# A nanobody against uridine kinase: acids, aromatics and exposed backbone

This site on uridine kinase from Roseivirga pacifica poses a mixed chemical problem. Acidic side chains lie beside exposed backbone and greasy patches, including tryptophan rings. A binder has to cover the nonpolar surface while giving partners to the polar groups that it takes out of water.

The target sequence: MAKLILIGGISRSGKSSLAQYLAQHLPHATHIDQDEFVLPVHQIPKINDRTDWETPESIDWQQLIAKVKESLNNHSYVLLEGIFAFQNEALNDQADLKVMLKLPKEEFLVKRRKEQRWGEEPEWFLEHVWKANLIHCNPHQTTIDLTFNGIQPNEFSKIQDKIELLP

The starting nanobody: QVQLVESGGGLVQSGDSLRLSCTASGRIPRTTQFGWYRQAPGKRRELVADITIRGSTIYADSVKGRFTISRDNTKDTVYLQMNSLKPEDTAVYYCNAQARFFTTGYWGKGTQVTVSS

Backbone model:
Amino acid sequence: MAKLILIGGISRSGKSSLAQYLAQHLPHATHIDQDEFVLPVHQIPKINDRTDWETPESIDWQQLIAKVKESLNNHSYVLLEGIFAFQNEALNDQADLKVMLKLPKEEFLVKRRKEQRWGEEPEWFLEHVWKANLIHCNPHQTTIDLTFNGIQPNEFSKIQDKIELLP
Amino acid sequence: QVQLVESGGGLVQSGDSLRLSCTASGRIPRTTQFGWYRQAPGKRRELVADITIRGSTIYADSVKGRFTISRDNTKDTVYLQMNSLKPEDTAVYYCNAQARFFTTGYWGKGTQVTVSS
Repeated sequence: MAKLILIGGISRSGKSSLAQYLAQHLPHATHIDQDEFVLPVHQIPKINDRTDWETPESIDWQQLIAKVKESLNNHSYVLLEGIFAFQNEALNDQADLKVMLKLPKEEFLVKRRKEQRWGEEPEWFLEHVWKANLIHCNPHQTTIDLTFNGIQPNEFSKIQDKIELLP
Repeated sequence: QVQLVESGGGLVQSGDSLRLSCTASGRIPRTTQFGWYRQAPGKRRELVADITIRGSTIYADSVKGRFTISRDNTKDTVYLQMNSLKPEDTAVYYCNAQARFFTTGYWGKGTQVTVSS
């Protein structure tokens, strides 16, 4: 009855914008942002004395899965988005639609470098983020239903249409 | 730019309570985690408590059961309720903010807590 939509892809690929659009245009829909379910910082692995936010081990999966289950009981559509959207087997099995948002590396780098509100990120870290995102956004032995490379806002309605046709 | 401003420190007696506050100004990411650290003279800065945007917490063993961290996301403010204070809690207490977009974090200037016996 309730539909679970997984939206995955690398940082800056448009996942949050798509999820917000769908939550606004689908009846009784809610948006779950995976990034809100990070573990306390001291439980997250380090890389070169920096917190490695770019690994699935940064996520409190127990709380995230509990939120998804609660939301499916209370909504018609649940949009879960995040870099690690496809990294949990139970969520993959439960999903009614899986959407992958890709982004060319150069476009990722341009967008990431512009986001320097908190200080500059060194080049070795940008490479780590890219490699980790590429590795971890890929599905964990599951198929993806829709893939976009550099999605534009005028394509969001195509995804909405597909969701509304789900049995 | 982010600025973290602590308040609420002071001189108290053993067994007293204090409540520290830290307010972040400027643009902060939604995923910002706040923490309280402390540094006594001649010692390394140590974690006291940490809290995520959804309220998950970690406490140092030395403060469990006595200190409580909390946050008000509408005000970008984090609190540390310190009960049953001991002379060993005497330190400068620092607010820290960390998020996905900055790996070194931001630090407040600190507030002095002094607990006399």

Residues are numbered sequentially along each chain, not by an antibody scheme, and every swap was made in the binder. All the structures and outcomes here were computed, and none was measured.

## The acidic patch

The first variant was Arg30→Lys in CDR1, where the arginine formed salt bridges with the target's Asp33 and Glu36 and lay against the latter. It ranked higher than the starting design and was carried forward. Lysine kept both salt bridges, and the neighbouring binder Thr31 gained contact with target Val38. A slimmer cation may have served the same acids while letting the loop settle more comfortably.

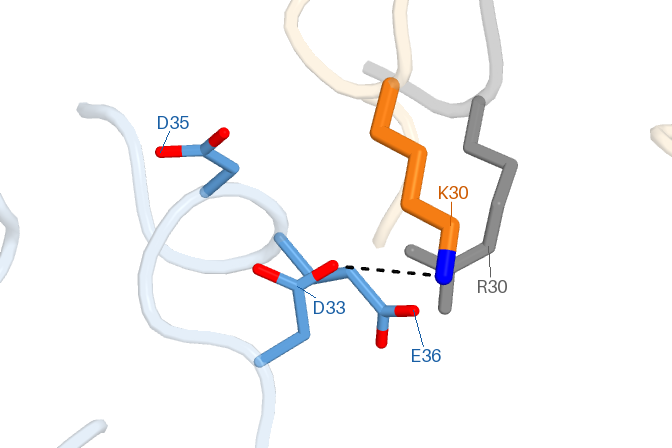
Arg30→Lys beside target Asp33, Asp35 and Glu36, with the old side chain in gray, the new one in orange and target residues in blue. Throughout, dashed lines are the polar contacts of just the one model drawn; the description keeps to bonds found in a majority of the models.

In CDR3, Arg100→Tyr replaced a side chain that paired with target Asp35 and Glu54 and rested on Trp53. This variant scored far below the best design so far, and the prediction gave it no reliable placement. With no new contacts to read, one can only infer that a broad, rigid ring fitted poorly where a flexible chain had been, perhaps compounded by the loss of charge.

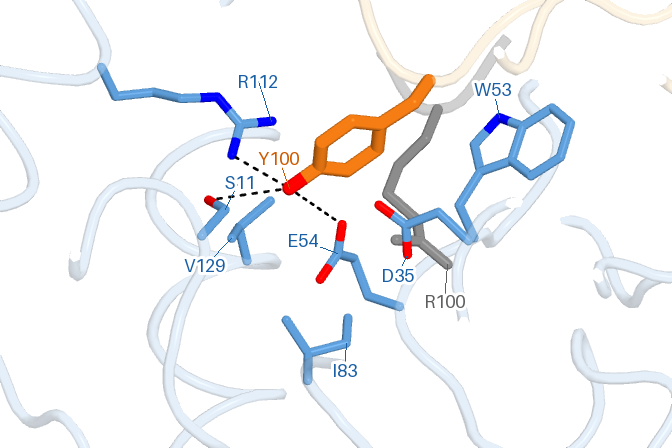
Arg100→Tyr, with target residues including Asp35, Trp53 and Glu54.

## The stretch from Glu36 to Val41

Gln33→Asn/Arg54→Val altered CDR1 and CDR2 together. Binder Gln33 had hydrogen-bonded to the backbone of target Leu39 and Val41 and touched Pro40, Val41 and Trp53, while binder Arg54 lay against target Glu36 and Phe37. The pair came out behind in the prediction and was dropped. Asn33 retained only the Leu39 bond and the Val41 contact, and Val54 no longer reached Phe37. Contacts also shifted elsewhere, so this variant alone could not show which shortening was costly.

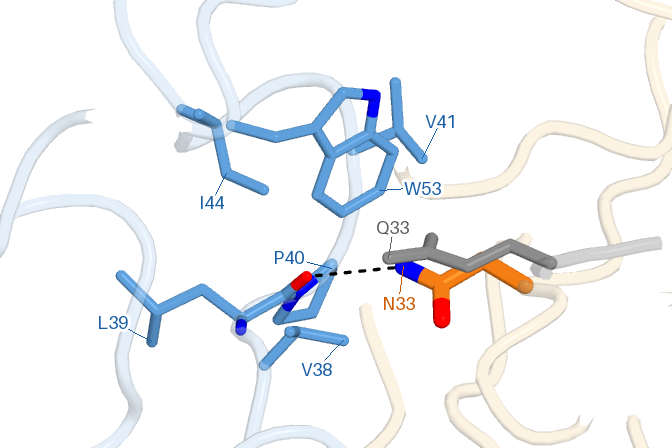
Gln33→Asn beside target Leu39, Pro40, Val41 and Trp53.

## CDR3 at Arg112 and Trp118

Phe101→Tyr added a hydroxyl to a CDR3 ring that packed against target Arg112 and Trp118. The ranking was essentially unchanged, and phenylalanine stayed. Tyrosine touched the same residues, which suggests that the ring did the work and the hydroxyl was merely accommodated.

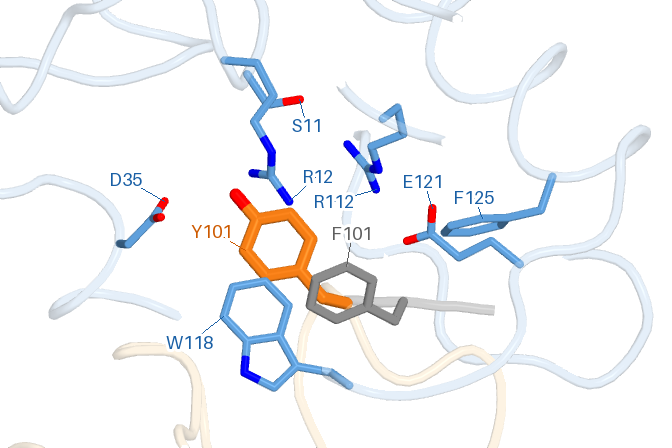
Phe101→Tyr among target residues including Arg112 and Trp118.

## CDR2 at Glu36 and Phe37

Arg54→Val was then tried alone, again removing the long side chain that lay across target Glu36 and Phe37. The modelled interaction got weaker. Valine touched Glu36 but not Phe37, and binder Thr31 lost target Val38, although binder Tyr37 gained packing on target His42. In this setting, less reach and less positive charge near an acidic surface were plausible costs.

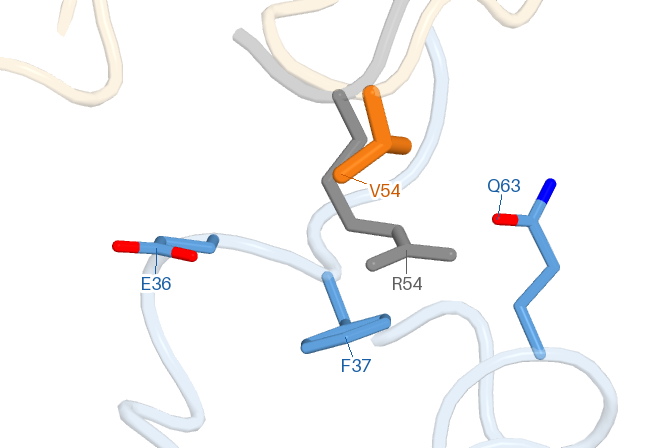
Arg54→Val with target Glu36, Phe37 and Gln63.

## Around Trp118 and the neighbouring loop

At the end of CDR3, Tyr106 packed on target Trp118 and hydrogen-bonded to its backbone. The next variant, Tyr106→Glu, ranked lower than the best design so far. Glutamate only grazed the tryptophan, and the bond was gone. A carboxylate offers neither an aromatic face nor a hydrogen-bond donor, which probably made it a poor substitute.

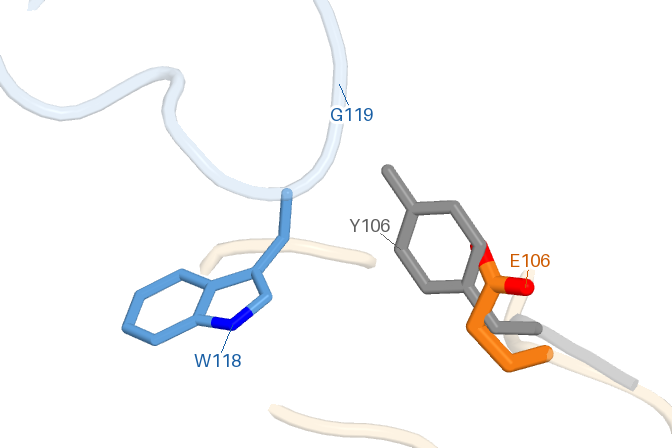
Tyr106→Glu beside target Trp118 and Gly119.

Ile28→Phe changed a CDR1 residue that also leaned on target Trp118. This swap was predicted to be severely damaging, and no dependable complex emerged. The larger ring may have crowded the tryptophan or distorted CDR1, but there were no trustworthy contacts to decide between these explanations.

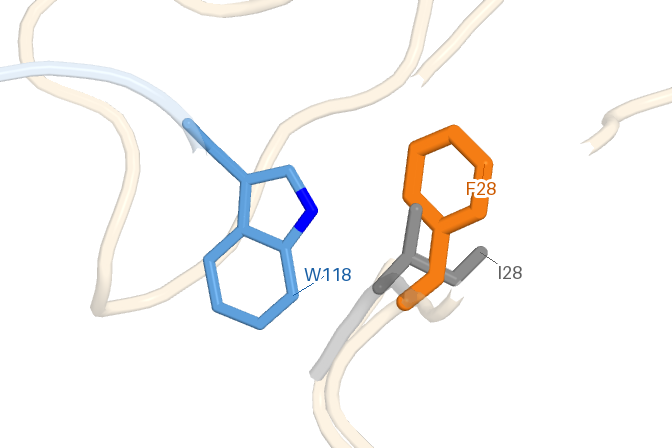
Ile28→Phe next to target Trp118.

Arg100→Asn/Phe102→Tyr changed two CDR3 residues at once. Arg100 held its salt bridges to target Asp35 and Glu54 and its contact with Trp53, while Phe102 in this model touched target Arg50, Pro122, Trp124 and Phe125. The pair was predicted to be tolerated, finishing about level, and was not adopted.

Asn100 lost the salt bridges but still touched Trp53. Tyr102 kept the old contacts, added target Glu121 and made backbone hydrogen bonds with Arg50 and Glu121. Gains at one position may have offset losses at the other. Either way, a charge at 100 was not indispensable, so shape may explain much of the earlier result with tyrosine there.

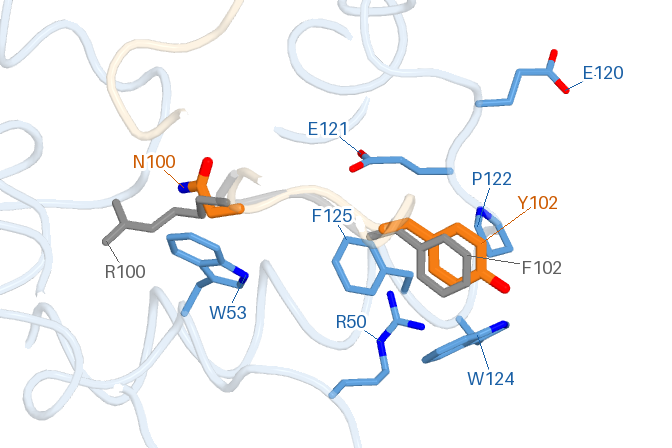
Phe102→Tyr and Arg100→Asn, with target residues including Arg50, Trp53, Glu121, Pro122 and Phe125.

## Across the three binding loops

Ile28→Leu/Ile53→Tyr/Ser56→Thr/Phe101→Tyr involved every CDR. Beforehand, binder Ile28 touched target Trp118, Ile53 touched Glu36, Ser56 just brushed Pro40 and Gln63, and Phe101 rested on Arg112 and Trp118. The combination scored above the best design so far, and all four swaps were carried forward.

Thr56 now packed on target Pro40, plausibly through its extra methyl group. Binder Tyr53 and Tyr101 kept their predecessors' partners, while Leu28 drew back from Trp118. Elsewhere, binder Lys30 reached target Asp35, and binder Arg54 formed a salt bridge with Glu36, though it also approached the like-charged Lys67. No single swap could be credited, and Phe101→Tyr alone had been neutral.

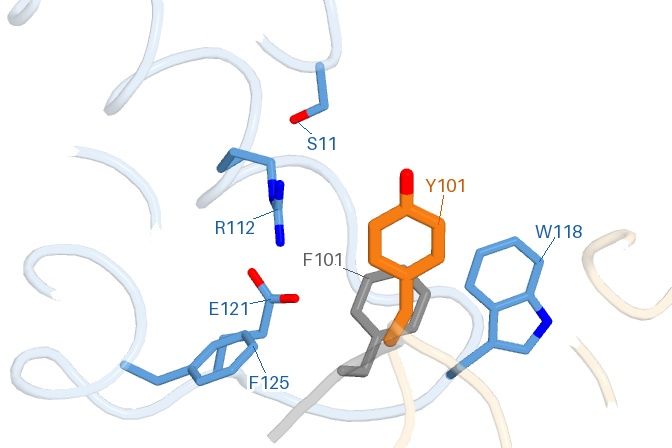
Phe101→Tyr with target residues including Arg112, Trp118 and Phe125.

Tyr101→Arg/Phe102→Arg exchanged adjacent CDR3 rings for cations. Tyr101 had lain against target Arg112 and Trp118, and Phe102 now also rested on Trp118. The modelled interaction became much weaker. Arg101 found a salt bridge with target Glu115 and still touched Trp118, but Arg102 made little contact, and binder Arg27 lost its backbone hydrogen bond to that tryptophan. The new ion pair apparently could not repay the lost aromatic packing, and extra positive charge near target Arg112 may have added to the cost.

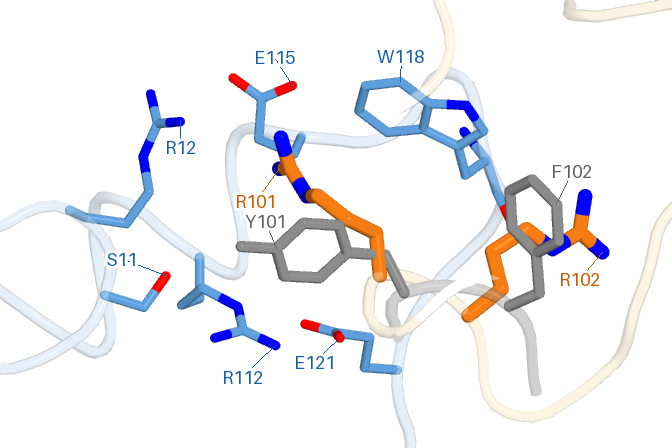
Tyr101→Arg and Phe102→Arg near target Arg112, Glu115 and Trp118.

## The surface from Glu36 to His42

Arg54→Tyr replaced the CDR2 arginine that packed on target Glu36 and Phe37, paired with Glu36 and sat close to Lys67. It came out behind in the prediction. Tyrosine touched Phe37 and Gln63 but left Glu36 altogether. Losing that acidic partner probably outweighed any relief from repulsion by Lys67.

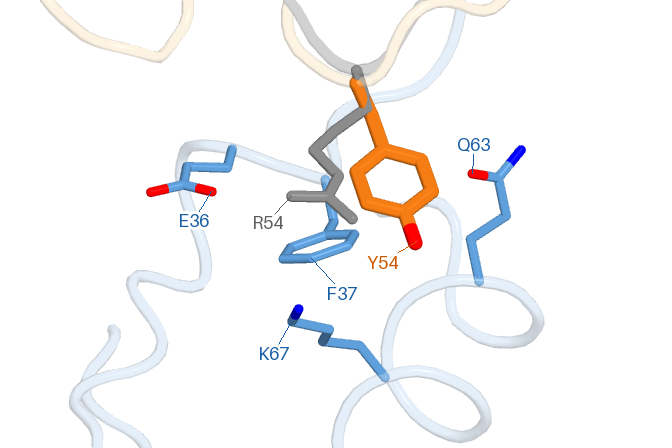
Arg54→Tyr among target Glu36, Phe37, Gln63 and Lys67.

Next came Gln33→Asn by itself. The binder's glutamine still bonded to the backbone of target Leu39 and Val41 and touched Pro40, Val41 and Trp53. The swap was predicted to be advantageous and joined the best design so far. Asparagine kept the Val41 backbone bond and packed on Pro40 and Val41, giving up Leu39 and Trp53.

Those reduced contacts do not explain the gain, although a shorter amide has less flexibility to lose on binding. The earlier setback with this swap may have come from its partner, Arg54→Val, or from the different surrounding sequence.

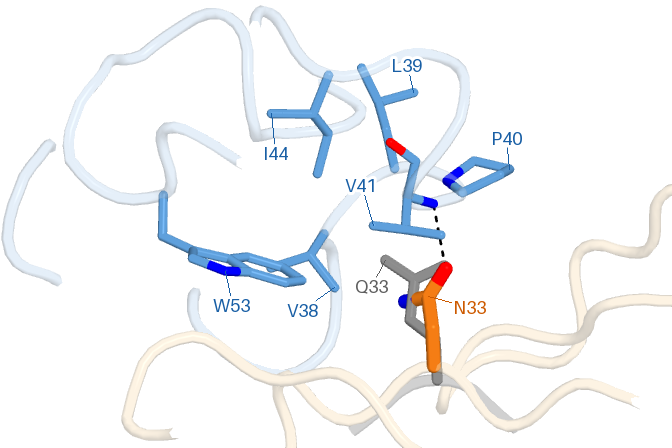
Gln33→Asn with target residues including Leu39, Pro40, Val41 and Trp53.

Asp50→Asn/Arg54→Val removed opposite charges from CDR2. Binder Asp50 had hydrogen-bonded to target His42, and Arg54 had touched Glu36, Phe37 and Gln63, with its salt bridge to Glu36 and its proximity to Lys67 intact. This variant ranked higher, and both swaps were kept.

Asn50 packed against His42, Val54 touched both Glu36 and Phe37, and binder Thr56 gained a hydrogen bond to target Gln63. Valine had previously missed Phe37, so its fit seems to have depended on its neighbours. Removing both charges also preserved the binder's net charge, unlike the earlier replacements of Arg54. Neither explanation was isolated, since Asp50→Asn was never tried alone.

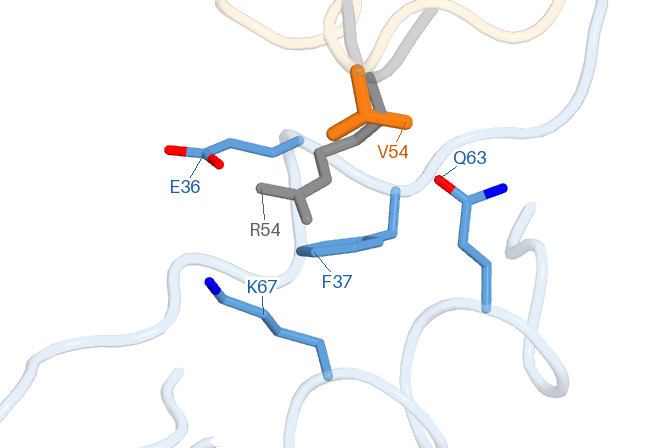
Arg54→Val beside target Glu36, Phe37, Gln63 and Lys67.

## The wider interface

Arg27→Ser/Tyr53→His/Arg100→Met/Tyr106→Leu reached across the site. Binder Arg27 and Tyr106 made hydrogen bonds with target Trp118, and binder Tyr53 touched Glu36. Arg100 paired with target Asp35, bonded to the backbone of Trp53 and packed on Trp53 and Glu54. The variant scored far below the best design so far and could not be placed with confidence. Methionine and leucine cannot donate side-chain hydrogen bonds, so several anchors may have gone together, but the blame could not be divided.

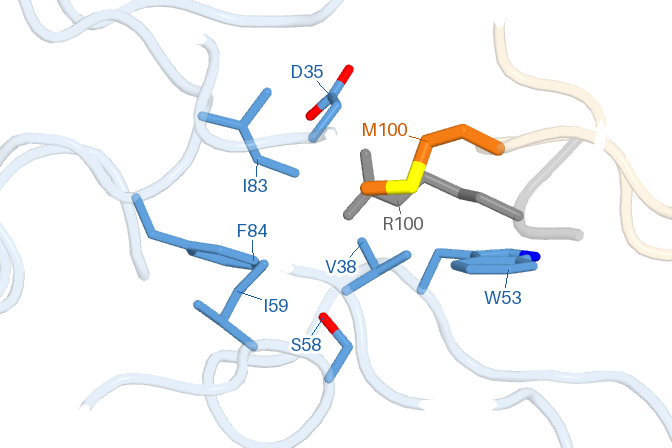
Arg100→Met among target residues including Asp35, Trp53, Ile83 and Phe84.

Thr31→Asn/Asn50→Asp/Val54→Arg/Ala99→Gly restored the CDR2 charges alongside swaps in the other loops. Binder Thr31 had touched target Asp35 and Val38, Asn50 had touched His42, and Val54 had touched Glu36 and Phe37. The backbone of Ala99 had bonded to target Trp53. The predicted ranking fell sharply, with no credible binding arrangement. Asp50 and Arg54 had been compatible with earlier models, so suspicion falls partly on the lost threonine packing and on glycine loosening CDR3, though neither was tested separately.

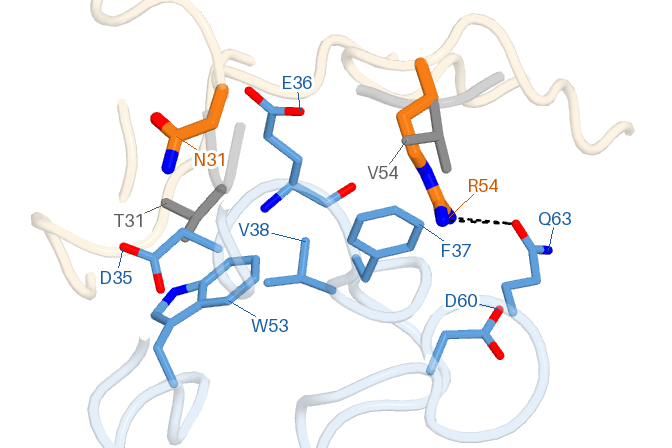
Val54→Arg and Thr31→Asn with target residues including Asp35, Glu36, Phe37 and Val38.

## What this target wants from a binder

The best design overall was the one produced by Asp50→Asn/Arg54→Val. It ranked far higher than the start and had a confidently predicted interface. In all, it carried Ile28→Leu/Arg30→Lys/Gln33→Asn/Asp50→Asn/Ile53→Tyr/Arg54→Val/Ser56→Thr/Phe101→Tyr.

Its sequence: QVQLVESGGGLVQSGDSLRLSCTASGRLPKTTNFGWYRQAPGKRRELVANITYVGTTIYADSVKGRFTISRDNTKDTVYLQMNSLKPEDTAVYYCNAQARYFTTGYWGKGTQVTVSS

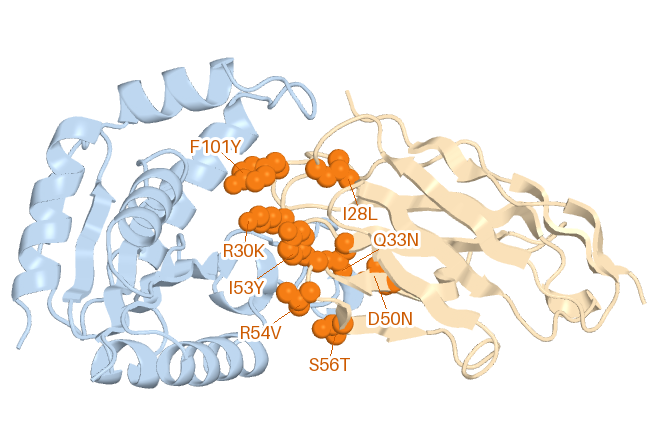
The final complex, with the target in pale blue, the binder in pale orange and side chains that differ from the start as orange spheres.

The predictions favored lysine at binder position 30, facing target Asp33 and Glu36. At binder 100 they supported arginine against Asp35 and Trp53, although asparagine was tolerated alongside Tyr102. Around target Trp118, they favored aromatic rings at binder 101, 102 and 106, with phenylalanine or tyrosine serving at 101 and tyrosine supplying a hydrogen bond at 106.

Along target Pro40 to His42, the preferred design used compact polar residues: Asn33 for the exposed backbone, with Asn50 and Thr56 supported only in combinations. Binder 54 did best when it touched both target Glu36 and Phe37, through arginine or, in the later setting with Asn50, valine.

The predictions argued against bulky rings at binder 28 and 100, tyrosine at 54, glutamate at 106 and paired arginines at 101 and 102. Overall, they favored cations placed directly against the acidic patch, compact groups along the exposed backbone and aromatic cover over Trp118.